# Minibinder variants against a Phaeodactylibacter glycosyltransferase-like domain

This site asks a small helical binder to cover aromatic and aliphatic side chains spread over several helices and loops, while accommodating the charged residues and backbone polar groups among them. The target is a glycosyltransferase subfamily 4-like N-terminal domain-containing protein from Phaeodactylibacter. All structures and outcomes here are computed, not measured.

Target sequence: MPKDSHVAVVVPYRFVPPHNGGHKAAFGLCRFLAERTRLTAISTPDNTDDAAPFQLKGLLSSGVARYVLPGGAMRISRYFKENGVGHCIAFQPFIALLLYWPCNRQEVKLSIYIQNLEYQRFRSMGKAWWPLVFAVEWLAFRLAHHLYFISPDEVGPGQQAFGLLPEKCSVLPYGTPHPCQPERQRARASIRQKHGYGEEECLIIFFGPQTYQPNLEAVVRIIEHIEPAFRQMADFPYRFLICGGGLPAQYDKLRAYQNVEYLGYVEDIEAYVQAADLMVNPVNSGGGVKTKLVEAIALGTTVVSSYTGALGVRPQACGPKLRRVADEDYPAFAETLLQCFREGRVPTPTTFYETYYWGNIVQSVSG

Starting binder, 66 residues: MLTIDEAVKRFLKKVEKAKKNPKYKKIFEKFSVPVLFAYFLNVYEYRGDELTAKEADEFIDYLLNR

Modelled complex:
């Protein structure tokens, strides 16, 4: 068998089961790439292996030593040789430096899946040592044969900062497992019956753990600015639904507000997203993967987002399902929500799934 | 428990001192400072774990003696 028929994806942290956007990106990539080619996910031993729909090997050591030891690199090199691995995809640049030696020794193509430009992230956090992070990325990006960016918005800045050749760079976005819009009527009926919501009531959802500051700030914006502005415009029943949990106690008065309902943690968030007419996303800070928007649009729910909250999502692929407003333009948020509701249930366009379905995304991954 | 800032400061201080010590000449011929830093940071950044000062020092010493 040719070596390039077996892909190793190296994820240097526990990601099964997935709990955050980075975990979901790794899980989705591995799941769907495994349908096209032989795939091994190489990770830490603390994954829930029997929940993985792909081969998963805990070859990275646990604890402090897992990234350092020459024995770890030798163990990976042996695995590559014994199993005919032809392509290695490293999650983030730091682990890629460990992987360079086994990839070079066994003539394995090394690629990096870039979730962030790490030097920018640490610089924005005020870490004085960010130039050392830049040096790490500079070296890793030079040693790798190919670079997959999760966000198209970072390709240009990455090329400028590191002098990268365009042919070395491509976009591999975060994806949905849905090849087309799933049926929504069952979830819509079930959730509305469970909570006593009217059939014609406009449901507007926001979700995400409020222990994460950007999400907490978004909830505050909904309560203090967006809902009051919407109230001035709407002449029909509506309700803002807040999901996620971890709301601090000083906001307990939210549970008493007439048109805003705090649901906290819900078991099946996808059902609530499908039941909602709209999602509102007034997130003005934070980095990382914009999984919430992709997930909501894939389920058929129209999203009204701040510009910052929608960074990295291609508006041309979303059509009418993604509406963007200026980050603090709360009247525009309210007006846009009203307009979207009045336009009715517009299906998510086929172009969205052409761009954001994992099955299509992984076709661009070379062996 | 050390924050990532405190841990990185300890790393840089120990590395700077080690670069002046002939005992560690061979490690710096094998690995650049960015490579050693990448190894150090991978443990800390991707786990979200914090290190005690003892753990950080032991790990940095382990890196420098390889």
């Amino acid at each position: 068998m040719p070596k390039d028929s077996h892909v190793a994806v190296v994820v240097p942290y526990r990601f099964v089961p997935p709990h955050n956007g980075g975990h979901k990106a790794a899980f989705g990539l591995c799941r769907f790439l495994a349908e096209r080619t032989r795939l091994t996910a190489i990770s830490t031993p603390d994954n829930t292996d029997d929940a993985a729909p792909f081969q998963l090997k805990g070859l990275l050591s646990s604890g402090v030593a897992r990234y350092v030891l020459p024995g770890g690199a030798m163990r990976i090199s042996r695995y590559f040789k014994e199993n005919g691995v032809g392509h290695c995809i490293a999650f983030q640049p730091f682990i890629a430096l460990l992987l360079y030696w086994p990839c070079n020794r066994q003539e394995v193509k090394l690629s990096i899946y870039i979730q962030n430009l790490e030097y920018q992230r640490f610089r924005s956090m005020g870490k004085a040592w960010w130039p050392l992070v830049f040096a790490v990325e500079w070296l890793a990006f030079r040693l790798a044969h190919h670079l997959y960016f999760i966000s198209p918005d970072e390709v240009g800045p990455g090329q400028q900062a590191f002098g990268l050749l365009p042919e070395k760079c491509s976009v591999l976005p975060y994806g949905t497992p849905h090849p087309c819009q799933p049926e929504r009527q069952r979830a819509r009926a079930s959730i509305r019956q469970k909570h006593g919501y009217g059939e014609e009531e406009c449901l507007i959802i926001f979700f995400g753990p409020q222990t994460y500051q950007p999400n907490l700030e978004a909830v505050v914006r909904i309560i203090e600015h967006i809902e009051p502005a919407f109230r001035q415009m709407a002449d029909f029943p509506y309700r803002f639904l807040i999901c996620g949990g971890g709301l601090p106690a000083q906001y307990d008065k939210l549970r008493a507000y007439q048109n805003v309902e705090y649901l906290g943690y819900v078991e099946d968030i996808e059902a609530y997203v499908q039941a909602a007419d709209l999602m509102v996303n007034p997130v003005n800070s934070g980095g990382g993967v914009k999984t919430k928007l992709v997930e909501a649009i894939a389920l058929g729910t129209t999203v009204v987002s701040s510009y910052t909250g929608a960074l990295g999502v291609r508006p041309q692929a979303c059509g009418p399902k993604l509406r963007r407003v200026a980050d603090e333009d709360y009247p525009a948020f309210a007006e846009t929500l009203l307009q979207c509701f009045r336009e009715g249930r517009v299906p998510t366009p086929t172009t969205f799934y052409e761009t954001y379905y994992w099955g299509n995304i992984v076709q661009s991954v070379s062996g | 428990m050390l924050t990532i800032d405190e841990a990185v400061k300890r790393f840089l201080k120990k590395v700077e001192k080690a670069k002046k010590n002939p005992k560690y000449k061979k490690i710096f011929e094998k690995f650049s400072v960015p490579v050693l830093f990448a190894y150090f940071l991978n443990v800390y950044e991707y786990r979200g774990d914090e290190l005690t000062a003892k753990e950080a020092d032991e790990f940095i010493d382990y890196l420098l003696n390889r």

At the start, binder helix 1 meets target K127 and W129, helix 3 runs across target F94, L97, L132 and V136, and helix 4 reaches target L69. Each trial mutates the current lead, the best binder so far.

1. The variant with F to A at position 11 and F to L at position 37 is predicted to bind far more weakly than the current lead. Binder F37 rests against target W129 and L132, while binder F11 has no steady target contact. The variant yields no reliable pose and is dropped. Lost aromatic packing or a loosened binder core could be responsible.

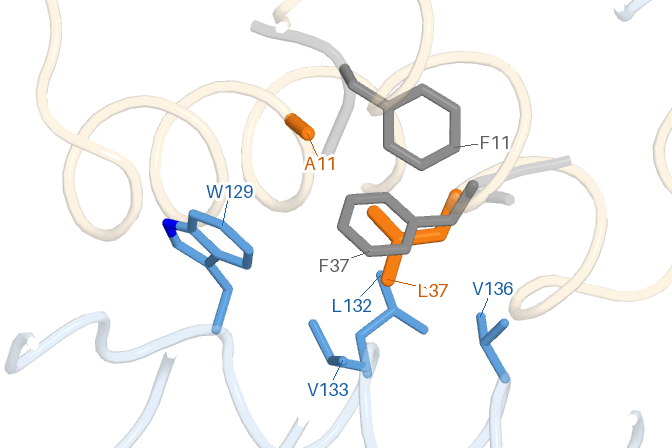
F to A at position 11 and F to L at position 37 on the lead's pose, with old side chains gray, new ones orange, and target W129, L132, V133 and V136 blue. Here and below, any dashes link polar atoms that lie close in one sampled model; the discussion ignores those that don't recur across predictions.

2. With F to W at position 37 and Y to L at position 62, the current lead is expected to remain much the better binder. The mutations alter two aromatic contacts, binder F37 with target W129 and L132, and binder Y62 with target L69. The variant cannot be placed with confidence, and neither mutation can be blamed alone.

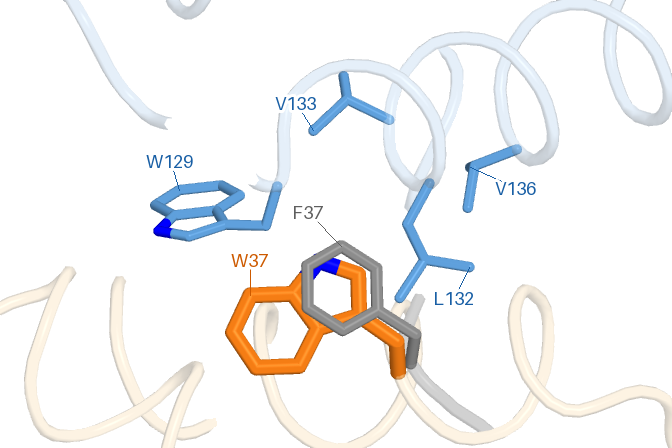
F to W at position 37, overlaid on the lead's pose beside target W129, L132, V133 and V136.

3. P to F at position 34, modelled against the target, gives a large loss in affinity. Binder P34, in helix 3, fits against target L132 and A135. No dependable pose emerges with phenylalanine, whose ring may be too large for this spot, so proline stays.

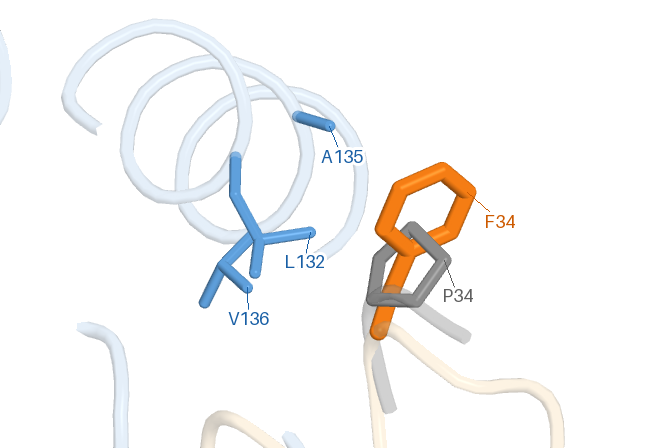
P to F at position 34, with target L132, A135 and V136.

4. For I to P at position 4 with N to F at position 42, predicted binding falls far below that of the current lead. Binder I4 touches target W129, and binder N42 lies against target F94 and I95, hydrogen bonding to their backbone. The variant's placement is uncertain. A phenylalanine side chain cannot make those bonds, and proline may disturb helix 1, so either could contribute.

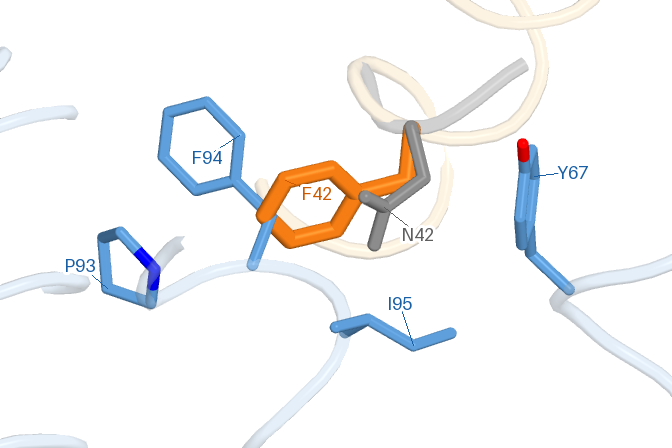
N to F at position 42, overlaid on the lead's pose beside target Y67, P93, F94 and I95.

5. The interface with A to T at position 38 is likely far worse than that of the current lead. Binder A38 tucks its methyl group against target L97 and V136, and threonine gives no convincing pose. A branched, partly polar side chain probably fits this close hydrophobic contact poorly, and it is also less suited to a helix.

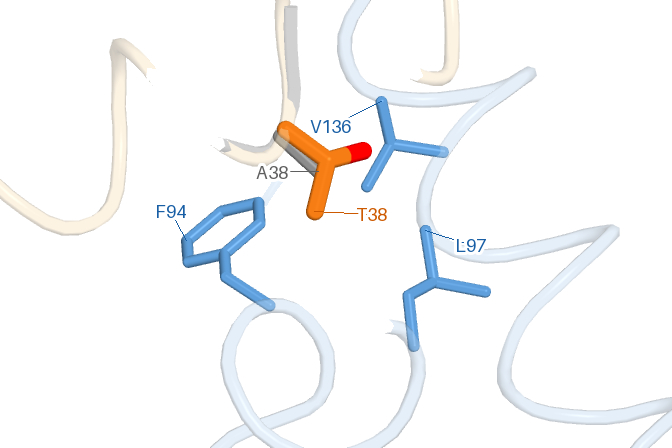
A to T at position 38, with target F94, L97 and V136.

6. The variant with N to A at position 42 and F to L at position 59 is expected to bind far more weakly than the current lead. Alanine removes the binder amide that bonds to the backbone of target F94 and I95, whereas binder F59 has no consistent target contact. No clear pose results. Both replacements of N42 accompany large losses, which suggests that the amide matters, though neither is tested alone.

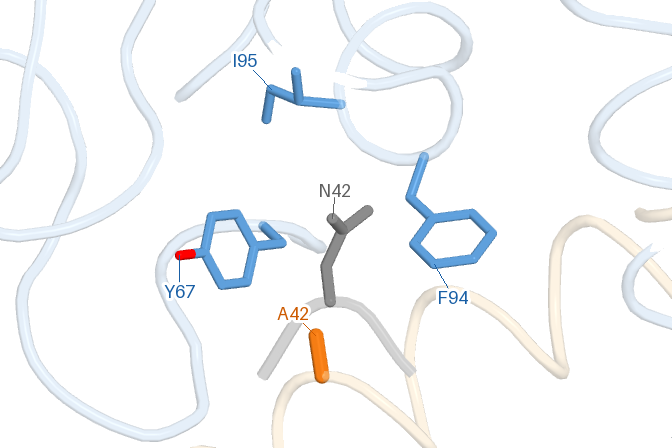
N to A at position 42, overlaid on the lead's pose beside target Y67, F94 and I95.

7. With F to S at position 59, the current lead is predicted to be outperformed. Where binder F59 makes no lasting contact, serine grazes target V64. Binder Y62 gains packing against target A65, and binder Y46 trades target P12 for T44. The smaller residue may let helix 4 settle closer to the target, and the mutation is carried forward.

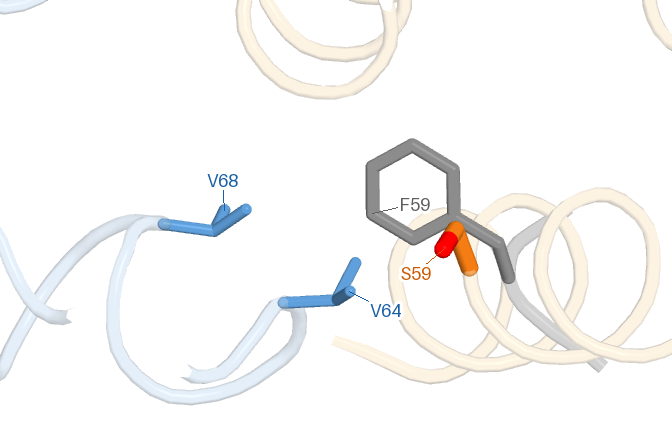
F to S at position 59, with target V64 and V68.

8. F to Q at position 37 brings a large computed loss in affinity. In the current lead, binder F37 nestles among target W129, L132 and V133, and with glutamine no reliable pose remains. This single mutation isolates the position and suggests that a polar amide cannot stand in for a phenyl ring on this nonpolar patch.

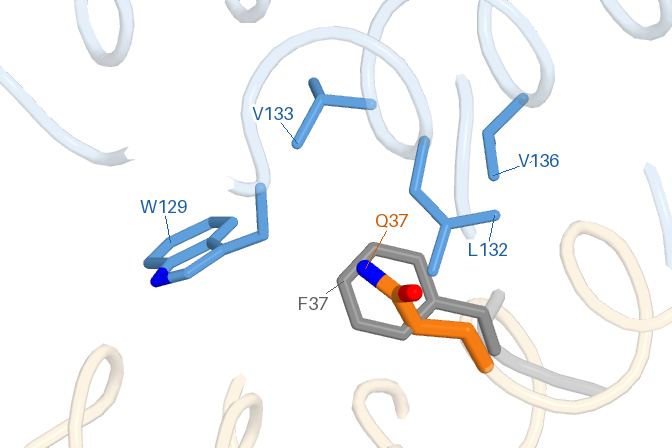
F to Q at position 37, overlaid on the lead's pose beside target W129, L132, V133 and V136.

9. For V to L at position 8 with L to Q at position 12, the predicted result is a large loss relative to the current lead. Binder V8 sits against target W129, while binder L12 only brushes target W129 and L132. The variant has no well-defined pose. Leucine may crowd the tryptophan, or glutamine may weaken the hydrophobic face of helix 1.

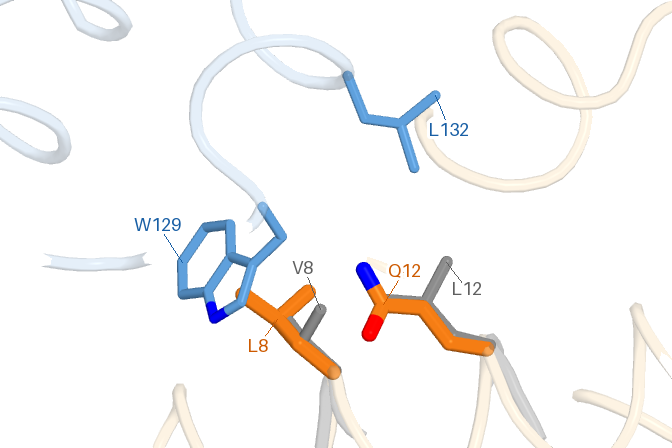
V to L at position 8 and L to Q at position 12, overlaid on the lead's pose beside target W129 and L132.

10. The interface with E to Y at position 45 and R to M at position 66 is likely far better than that of the current lead. Binder E45 only skims target P12, Y13, Q92 and F94, whereas tyrosine packs against F94, as binder A38 now does too. At the binder's C terminus, R66 leans on target P70, while methionine just reaches target L69. Better burial of target F94 is a plausible cause, but the mutations are not separated, and both are kept.

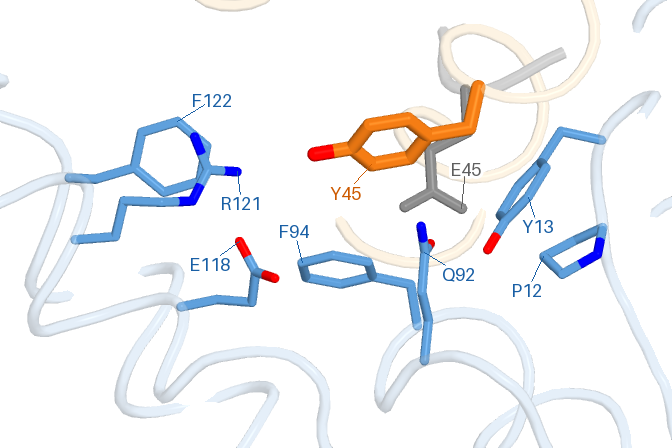
E to Y at position 45, with target P12, Y13, Q92, F94, E118, R121 and F122.

11. The variant with F to M at position 11 and P to F at position 34 is predicted to bind far more weakly than the current lead. Binder F11 now lightly touches target L132, and binder P34 still fits against target L132 and A135. The variant cannot be reliably positioned. Trial 3 suggests that phenylalanine at position 34 is enough to explain this, leaving the effect of methionine unknown.

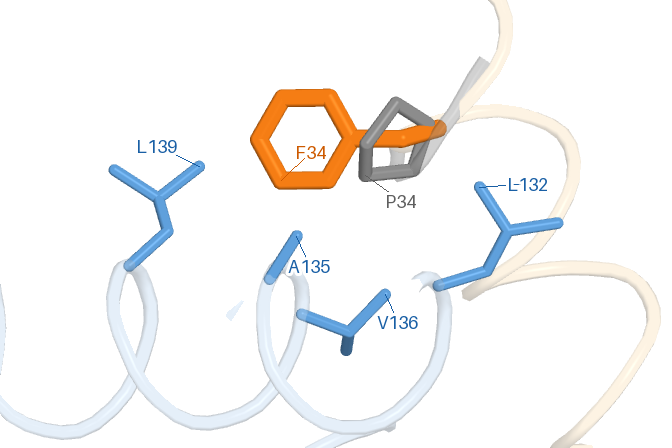
P to F at position 34, with target L132, A135, V136 and L139.

12. With L to M at position 41 and Y to S at position 46, the current lead is expected to be surpassed. Methionine keeps leucine's contact with target F94. Binder Y46 lies against target T44 and Y67, while serine meets target S62, which binder R47 now reaches as well. A small residue may allow a closer approach to this loop, or flexible methionine may fit the target's ring better. The pair is carried forward together.

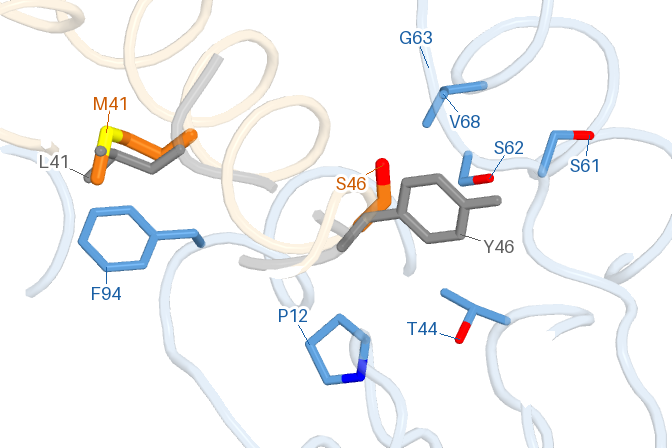
L to M at position 41 and Y to S at position 46, with target residues including T44, S62, G63 and F94.

13. Y to F at position 62, modelled against the target, leaves affinity about unchanged. Binder Y62 contacts target A65, R66 and P70, while phenylalanine contacts target A65 and V68. The hydroxyl appears dispensable when the ring is preserved, and the current lead retains tyrosine.

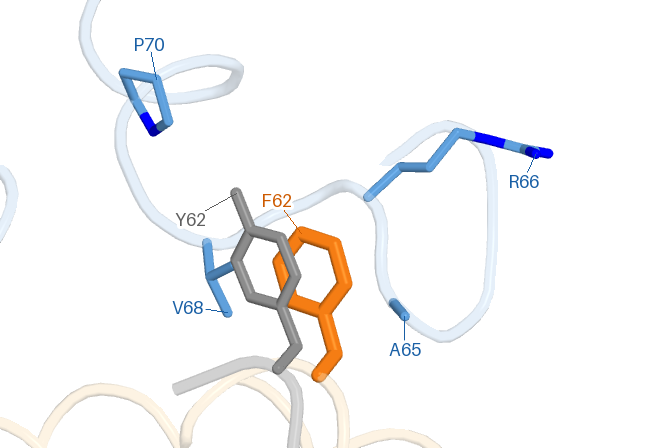
Y to F at position 62, with target A65, R66, V68 and P70.

14. For D to V at position 5, predicted binding drops far below that of the current lead. Binder D5 lies against target K127 and hydrogen bonds to target W129. Valine gives no trustworthy pose, probably because its side chain offers neither a hydrogen bond acceptor nor a negative charge beside the lysine. Aspartate stays.

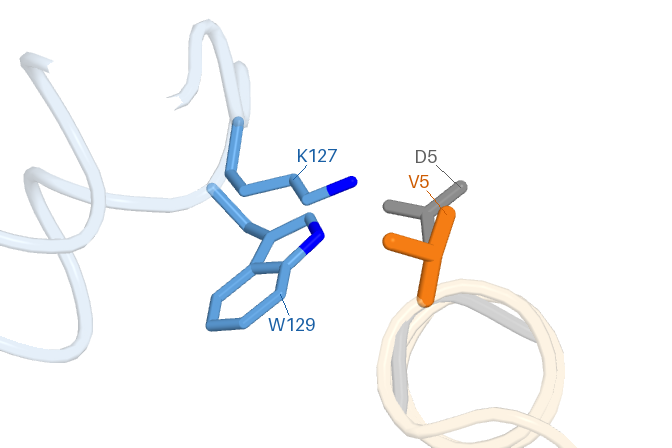
D to V at position 5, overlaid on the lead's pose beside target K127 and W129.

The best design overall comes from trial 12 and carries M41, Y45, S46, S59 and M66. It is predicted to bind far better than the start, with a confidently modelled interface.

Final sequence: MLTIDEAVKRFLKKVEKAKKNPKYKKIFEKFSVPVLFAYFMNVYYSRGDELTAKEADESIDYLLNM

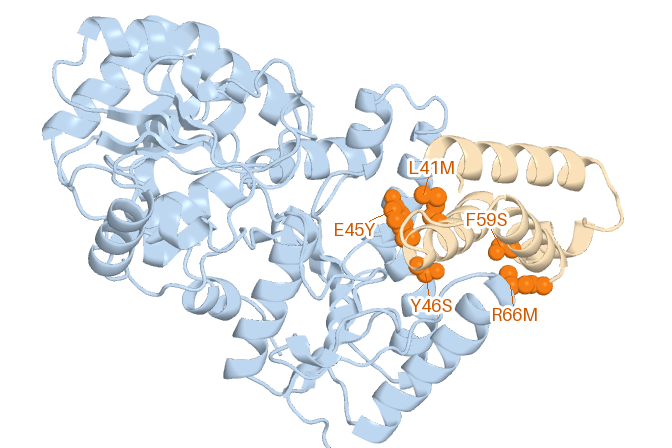
The final complex, with the target pale blue, the binder pale orange and side chains that differ from the start as orange spheres.

The predictions favor an interface centered on binder helix 3, with compact residues at positions 34 and 38 and phenylalanine at 37 against target W129, L132, V133 and V136. Around target F94 they favor binder M41, Y45 and the backbone-bonding amide of N42, although that evidence comes from paired mutations. Binder helix 1 does best with aspartate at position 5 beside target K127, while binder I4 and V8 supply nonpolar contact with target W129.

Along target S62 to A65, the models prefer small binder residues, with serine supported alone at position 59 and as part of a pair at 46. Either tyrosine or phenylalanine serves at binder position 62. The binder changes that the predictions most clearly advise against are a bulky ring at 34, a polar amide at 37, a branched polar side chain at 38, and a nonpolar replacement for the carboxylate at 5.